Researcher: The target is a WG repeat-containing protein from Campylobacterales.

Target sequence: MKYFLSLFILLSFISCSKTTKIPNKQNNNTTLSYVSKEYLKTLDFKGKELISIPIGKHFYYIHKSGKKMLTLTYDNGADEFQDGLARTRVNGKIGFFNRNLEMVLPPVYDFAFPFHNGKAEICTGCKEKSDGENSLLDGGTWKKIDRNGLIIE

Starting minibinder: MRPRLLVQVYAFRRDGRELVRVMVRLDDGDSKPYLVHFTGPEEEALEFLREYAREAGLDARLAVEPNSPKRARRAMERVVEEVERESR

Modelled complex:
């Protein structure tokens, strides 16, 4: 019985180690939430499945299913969908989500331009530099990716 | 009234070269694709925008988005204003 219990404890540790995959699920949930059914009923989707709404200093997409996704914020609105993908920012990293408000590319890019013709320019290790009059994305490694996040030369 | 086109500007440095990205989209209060994408040295980006604004001048009005980097935004705004004055 003691050896059987010890074997189960070892397998439980191995099983616990395998559950470390859960962080990807939580990355999907850091900018995704749901609005209440009561609030959802107040919204006019005008026949669309998706609308953008300002909340505080941020813009969100709200899906008719009740999903809510933080998006890159511009003075004039939420980030545009290009090739079916729009950008969000989680802890300073950019990721891409689709019109169903599902994360397609996890937030791992320090900067990313919108998709265009199935490709997006991204960087890792770049930083925004500012001298009060000028803002510049400086340094890092720049690559092009496809809609699956695979690097294209 | 002529429809409004929004100009979005980014400045970045890649491989020691300073580049500007210019993108243009329709300002209709809805999510729309970018119509134009240009990347190059700032002088080439300014000339690109000047030509684009001249071609659009009777059919559309351009505005540079206020959240663009300040120096590049001001340079692009001056180009748009110059073309608008030429059209009057």

Modeller: All structures and outcomes here are predicted rather than measured, and real binding may differ.

Researcher: What does Y10S do to the binder?

Modeller: The predicted effect is neutral, so the starting design remains our template. In the first strand, Y10 hydrogen-bonds to target Y74 and rests against target F111 and F113. Serine keeps only the F113 contact. New hydrogen bonds elsewhere, to target W142 and Q82, may compensate.

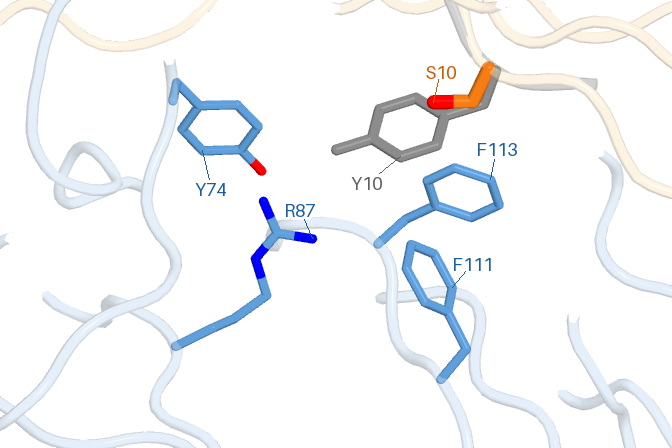
Y10S beside target Y74, F111 and F113, with the old side chain gray, the new one orange and target residues blue. Only one of the repeated predictions is pictured each time, with dashes for its possible hydrogen bonds; the description keeps to bonds found in a majority of the models.

Researcher: And R14N, along the same strand?

Modeller: It is expected to hurt, so R14 stays. Arginine forms a salt bridge with target E121 and lies against target W142. With asparagine, the binder cannot be placed reliably, perhaps because a short, neutral side chain replaces neither interaction.

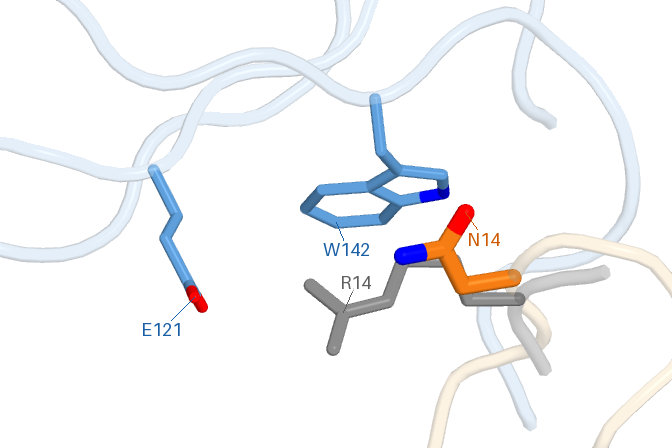
R14N with target E121 and W142.

Researcher: What about the loop change S31T?

Modeller: No real difference is predicted, and the template stands. Serine hydrogen-bonds to target E80 and the backbone of target F81, whereas threonine only grazes E80. Binder R25 also loses its salt bridge to E80, but binder K32 picks up target N76, possibly offsetting the losses.

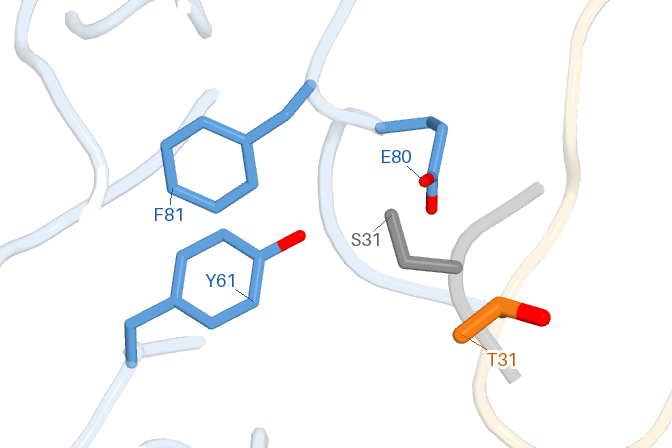
S31T with target Y61, E80 and F81.

Researcher: How does M23D fare in the second strand?

Modeller: The predicted effect is positive, and this candidate becomes the template. Methionine sits against target P114, while aspartate merely brushes it and F113, so direct contact hardly explains the gain. Rearrangement might: binder K32 gains a salt bridge to target E80 and binder Y34 meets target H116, although other hydrogen bonds to those target residues disappear.

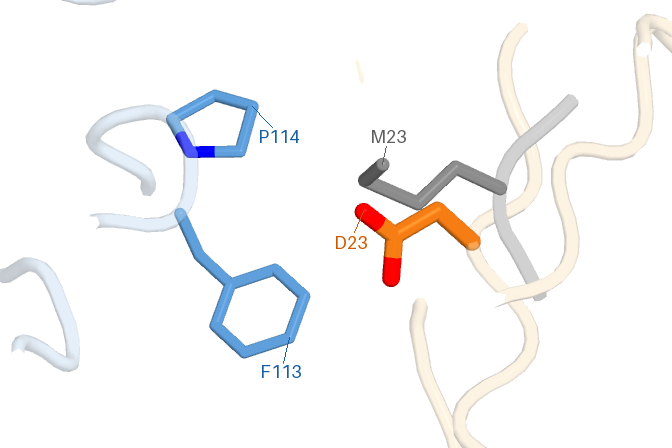
M23D with target F113 and P114.

Researcher: Suppose Y34R and E65D come together?

Modeller: They are expected to hurt badly, and neither is kept. In the template's loops, Y34 leans on target P114 and H116, and E65 on target Y74. The candidate has no dependable placement. Losing an aromatic ring against proline and histidine could matter, but the changes cannot be judged separately.

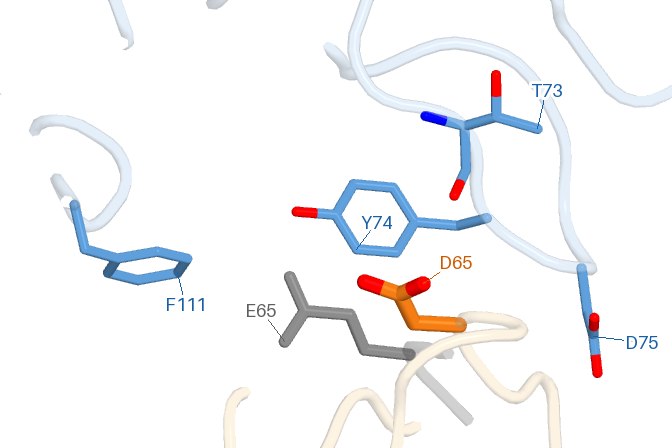
E65D with target T73, Y74, D75 and F111.

Researcher: What happens with R13K in the first strand?

Modeller: The predicted effect is negative, so arginine remains. Both residues make backbone hydrogen bonds with target L137 and G139 and touch target D138, and lysine adds contact with target L136. These contacts don't explain the decline.

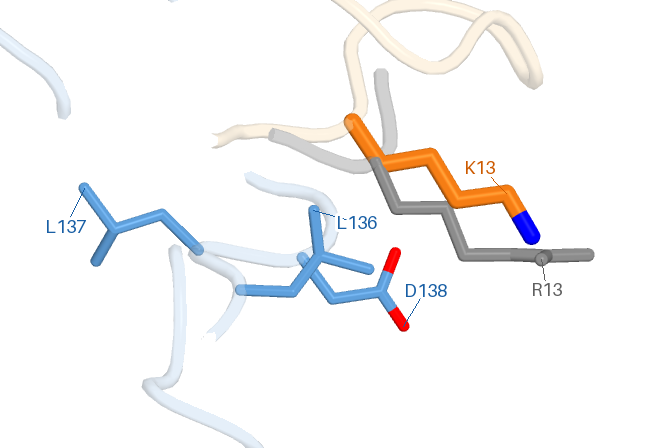
R13K with target L136, L137 and D138.

Researcher: And L6V with R25K?

Modeller: The pair comes out neutral and is not adopted. Neither leucine nor valine at this first-strand position touches the target consistently. In the second strand, lysine preserves arginine's salt bridge to target E80, suggesting that either positive side chain serves here.

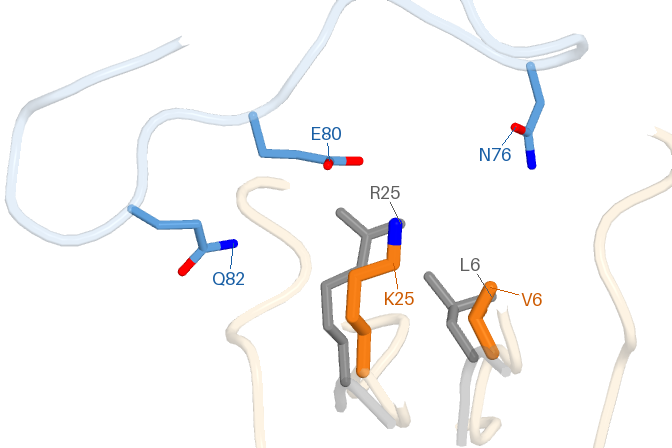
R25K and L6V with target N76, E80 and Q82.

Researcher: What do V64S and N67F do in their loop?

Modeller: They are expected to help greatly, and both enter the template. Serine keeps valine's contacts with target D75, adding a backbone-to-backbone hydrogen bond there and a hydrogen bond to target N76. N67 touches target E128 and bonds through its backbone to target S135; phenylalanine instead spreads across target E128, S135, L136 and L137.

A small polar residue plausibly suits the target's polar loop, while the ring may bury nonpolar strand surface, though neither change can be credited alone. Meanwhile, binder R25 and K32 give up their salt bridges to target E80, and binder K32 and L6 now meet target D75.

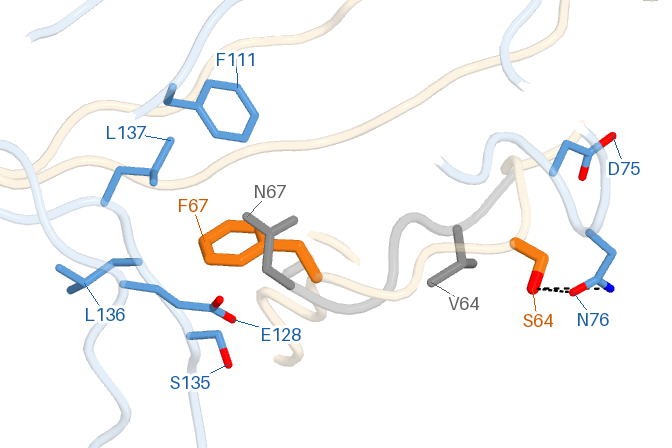
N67F and V64S with target D75, N76, E128, S135, L136 and L137.

Researcher: How about F12M in the first strand?

Modeller: It is expected to help and is carried forward. Methionine touches the same target residues as phenylalanine: F113, L137 and W142. Its flexible chain may fit this hydrophobic patch more comfortably. Binder Y10 also reaches target L137, and binder S68 gains a backbone hydrogen bond to target S135.

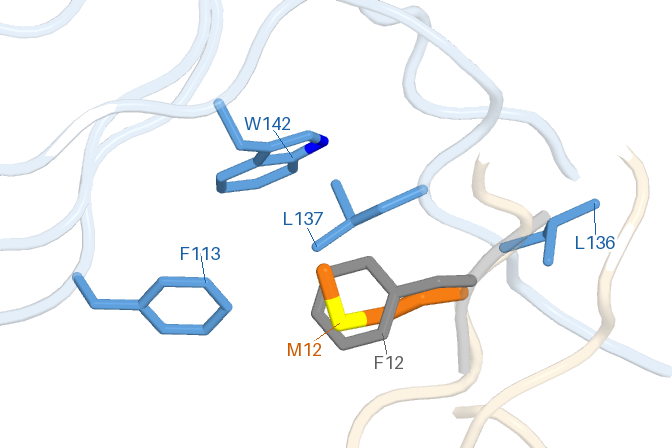
F12M with target F113, L136, L137 and W142.

Researcher: What follows from A63M plus K70H?

Modeller: The predicted effect is negative, leaving the template as it is. Loop residue A63 contacts target Y74 and D75, but methionine retains only D75. In the second helix, histidine touches target N134 but lacks K70's backbone hydrogen bond to it and its contact with target E133. Binder L6 also leaves target Y74 and D75. Either change could be responsible.

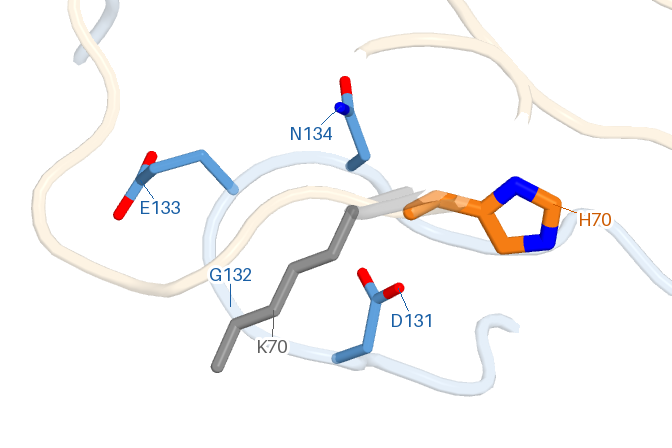
K70H with target D131, G132, E133 and N134.

Researcher: And L62N in the fourth strand?

Modeller: It is expected to hurt, so leucine stays. Both residues only skim target D75, but binder S68 loses its backbone hydrogen bonding to target S135. Leucine may act indirectly, positioning the loop that follows it.

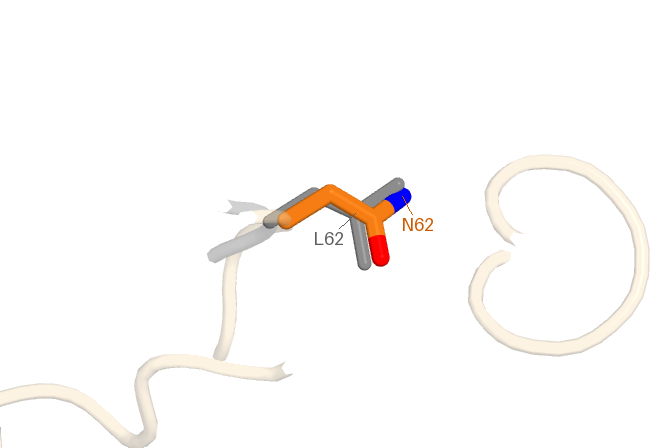
L62N, with no target residue near enough to draw.

Researcher: What does L6Q do?

Modeller: The predicted effect is strongly negative, and it is dropped. Glutamine keeps leucine's contacts with target Y74 and D75 and even hydrogen-bonds to both. However, the binder shifts, losing the backbone pairing of its S64 with target D75 and its S68 with target S135. The new polar bonds seem to come at the expense of the wider fit.

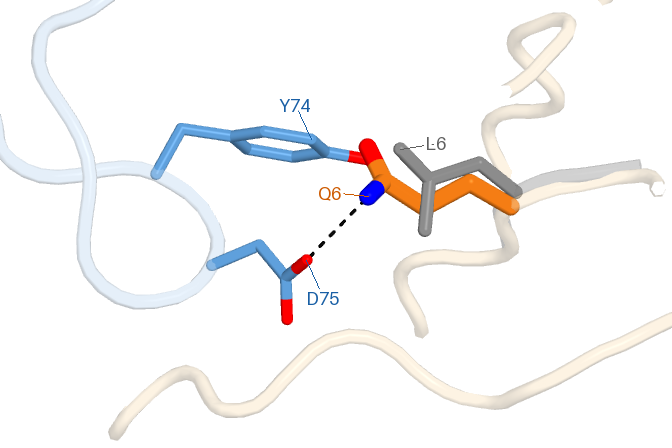
L6Q with target Y74 and D75.

Researcher: How does L62K compare with the template?

Modeller: This change is expected to hurt and is set aside. Lysine, like leucine, scarcely reaches target D75. Binder S68 again loses its bonding to target S135, and binder F67 leaves target E128. Together with asparagine, this suggests that position 62 needs hydrophobic character to support the loop.

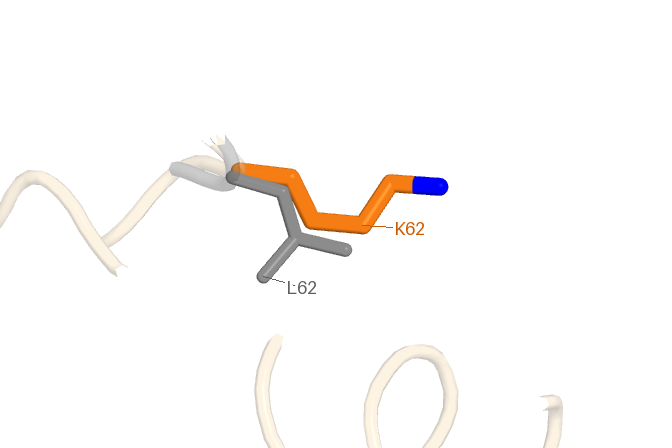
L62K, with no target residue close enough to show.

Researcher: What about R25H with R61S?

Modeller: Their predicted effect is negative, so both strand arginines remain. In this template, R25 forms a salt bridge with target D79, and R61 with target D75. Histidine keeps only the contact with target Y74, and serine makes no lasting contact. Removing positive charge beside this acidic loop probably costs something, though each change's share is unknown.

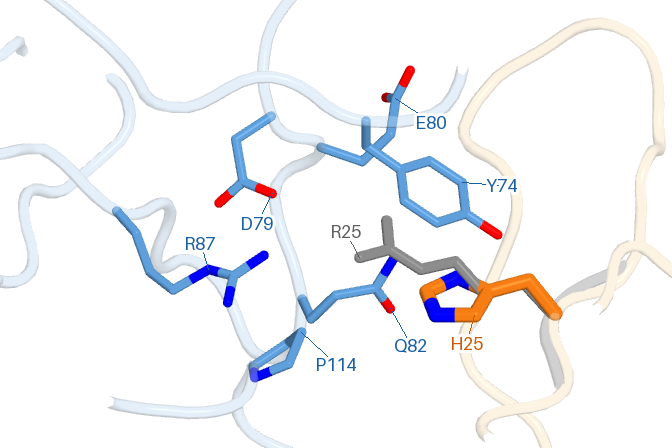
R25H with target Y74, D79, E80 and R87.

Researcher: And R13K on the present template?

Modeller: This time the predicted effect is neutral, and R13 is retained. Lysine loses the salt bridge to target D138 but also avoids arginine's closeness to the positive target K129, so the effects may cancel. Backbone pairing with target L137 and G139 persists. The same change can evidently fare differently as its surroundings change.

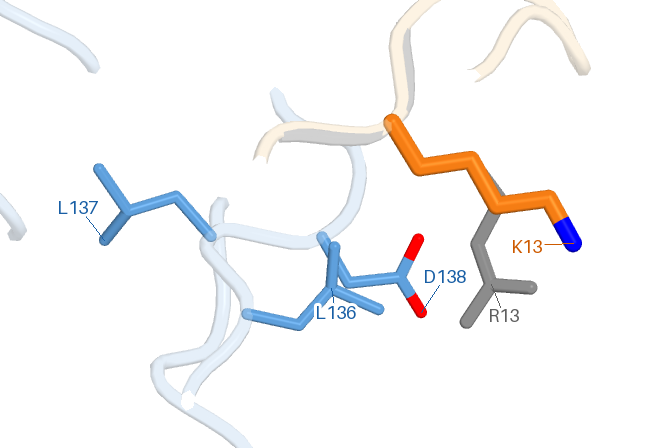
R13K beside target L136, L137 and D138.

Researcher: What comes of L6M?

Modeller: It is expected to make little difference, so L6 stays. Methionine lies against target Y74 and D75 just as leucine does, although binder K32 loses its salt bridge to D75. Set beside glutamine, this suggests a preference for nonpolar side chains here.

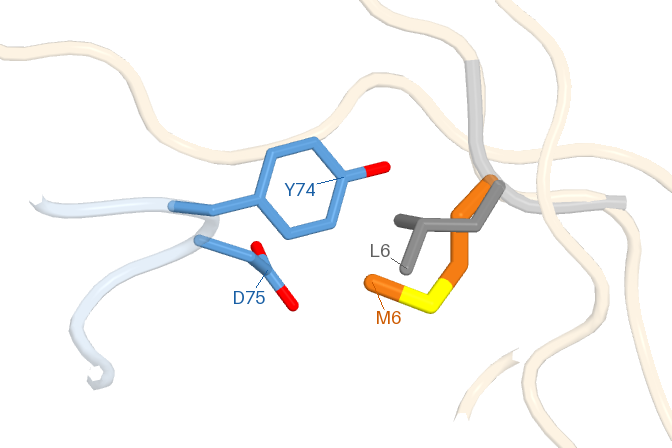
L6M with target Y74 and D75.

Researcher: Which design comes out best overall?

Modeller: The template carrying F12M, M23D, V64S and N67F. It is predicted to be far better than the start, with a confidently modelled interface.

Final sequence: MRPRLLVQVYAMRRDGRELVRVDVRLDDGDSKPYLVHFTGPEEEALEFLREYAREAGLDARLASEPFSPKRARRAMERVVEEVERESR

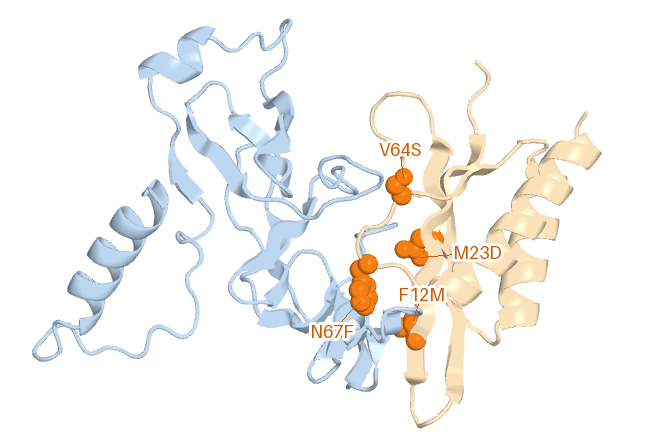
The final complex, with the target pale blue, the binder pale orange and side chains that differ from the start as orange spheres.

Researcher: What does this target want from a binder?

Modeller: The predictions favor a first strand whose backbone, at A11 and R13, pairs with target L137 and G139, with methionine at 12 against target F113, L137 and W142. They also favor small, polar S64 together with aromatic F67, in a loop that bonds through its backbone to target D75 and S135.

Positive side chains appear to suit the target's acidic residues: binder R14 and R21 face target E121, while binder R25, K32 and R61 face target D79 or D75. Aromatic Y34 on the binder covers target P114 and H116.

The predictions favor keeping binder positions 6 and 62 hydrophobic, even though 62 hardly meets the target. They argue against asparagine at 14, against the pairs Y34R with E65D, A63M with K70H and R25H with R61S, and against gaining local hydrogen bonds at the price of backbone pairing elsewhere.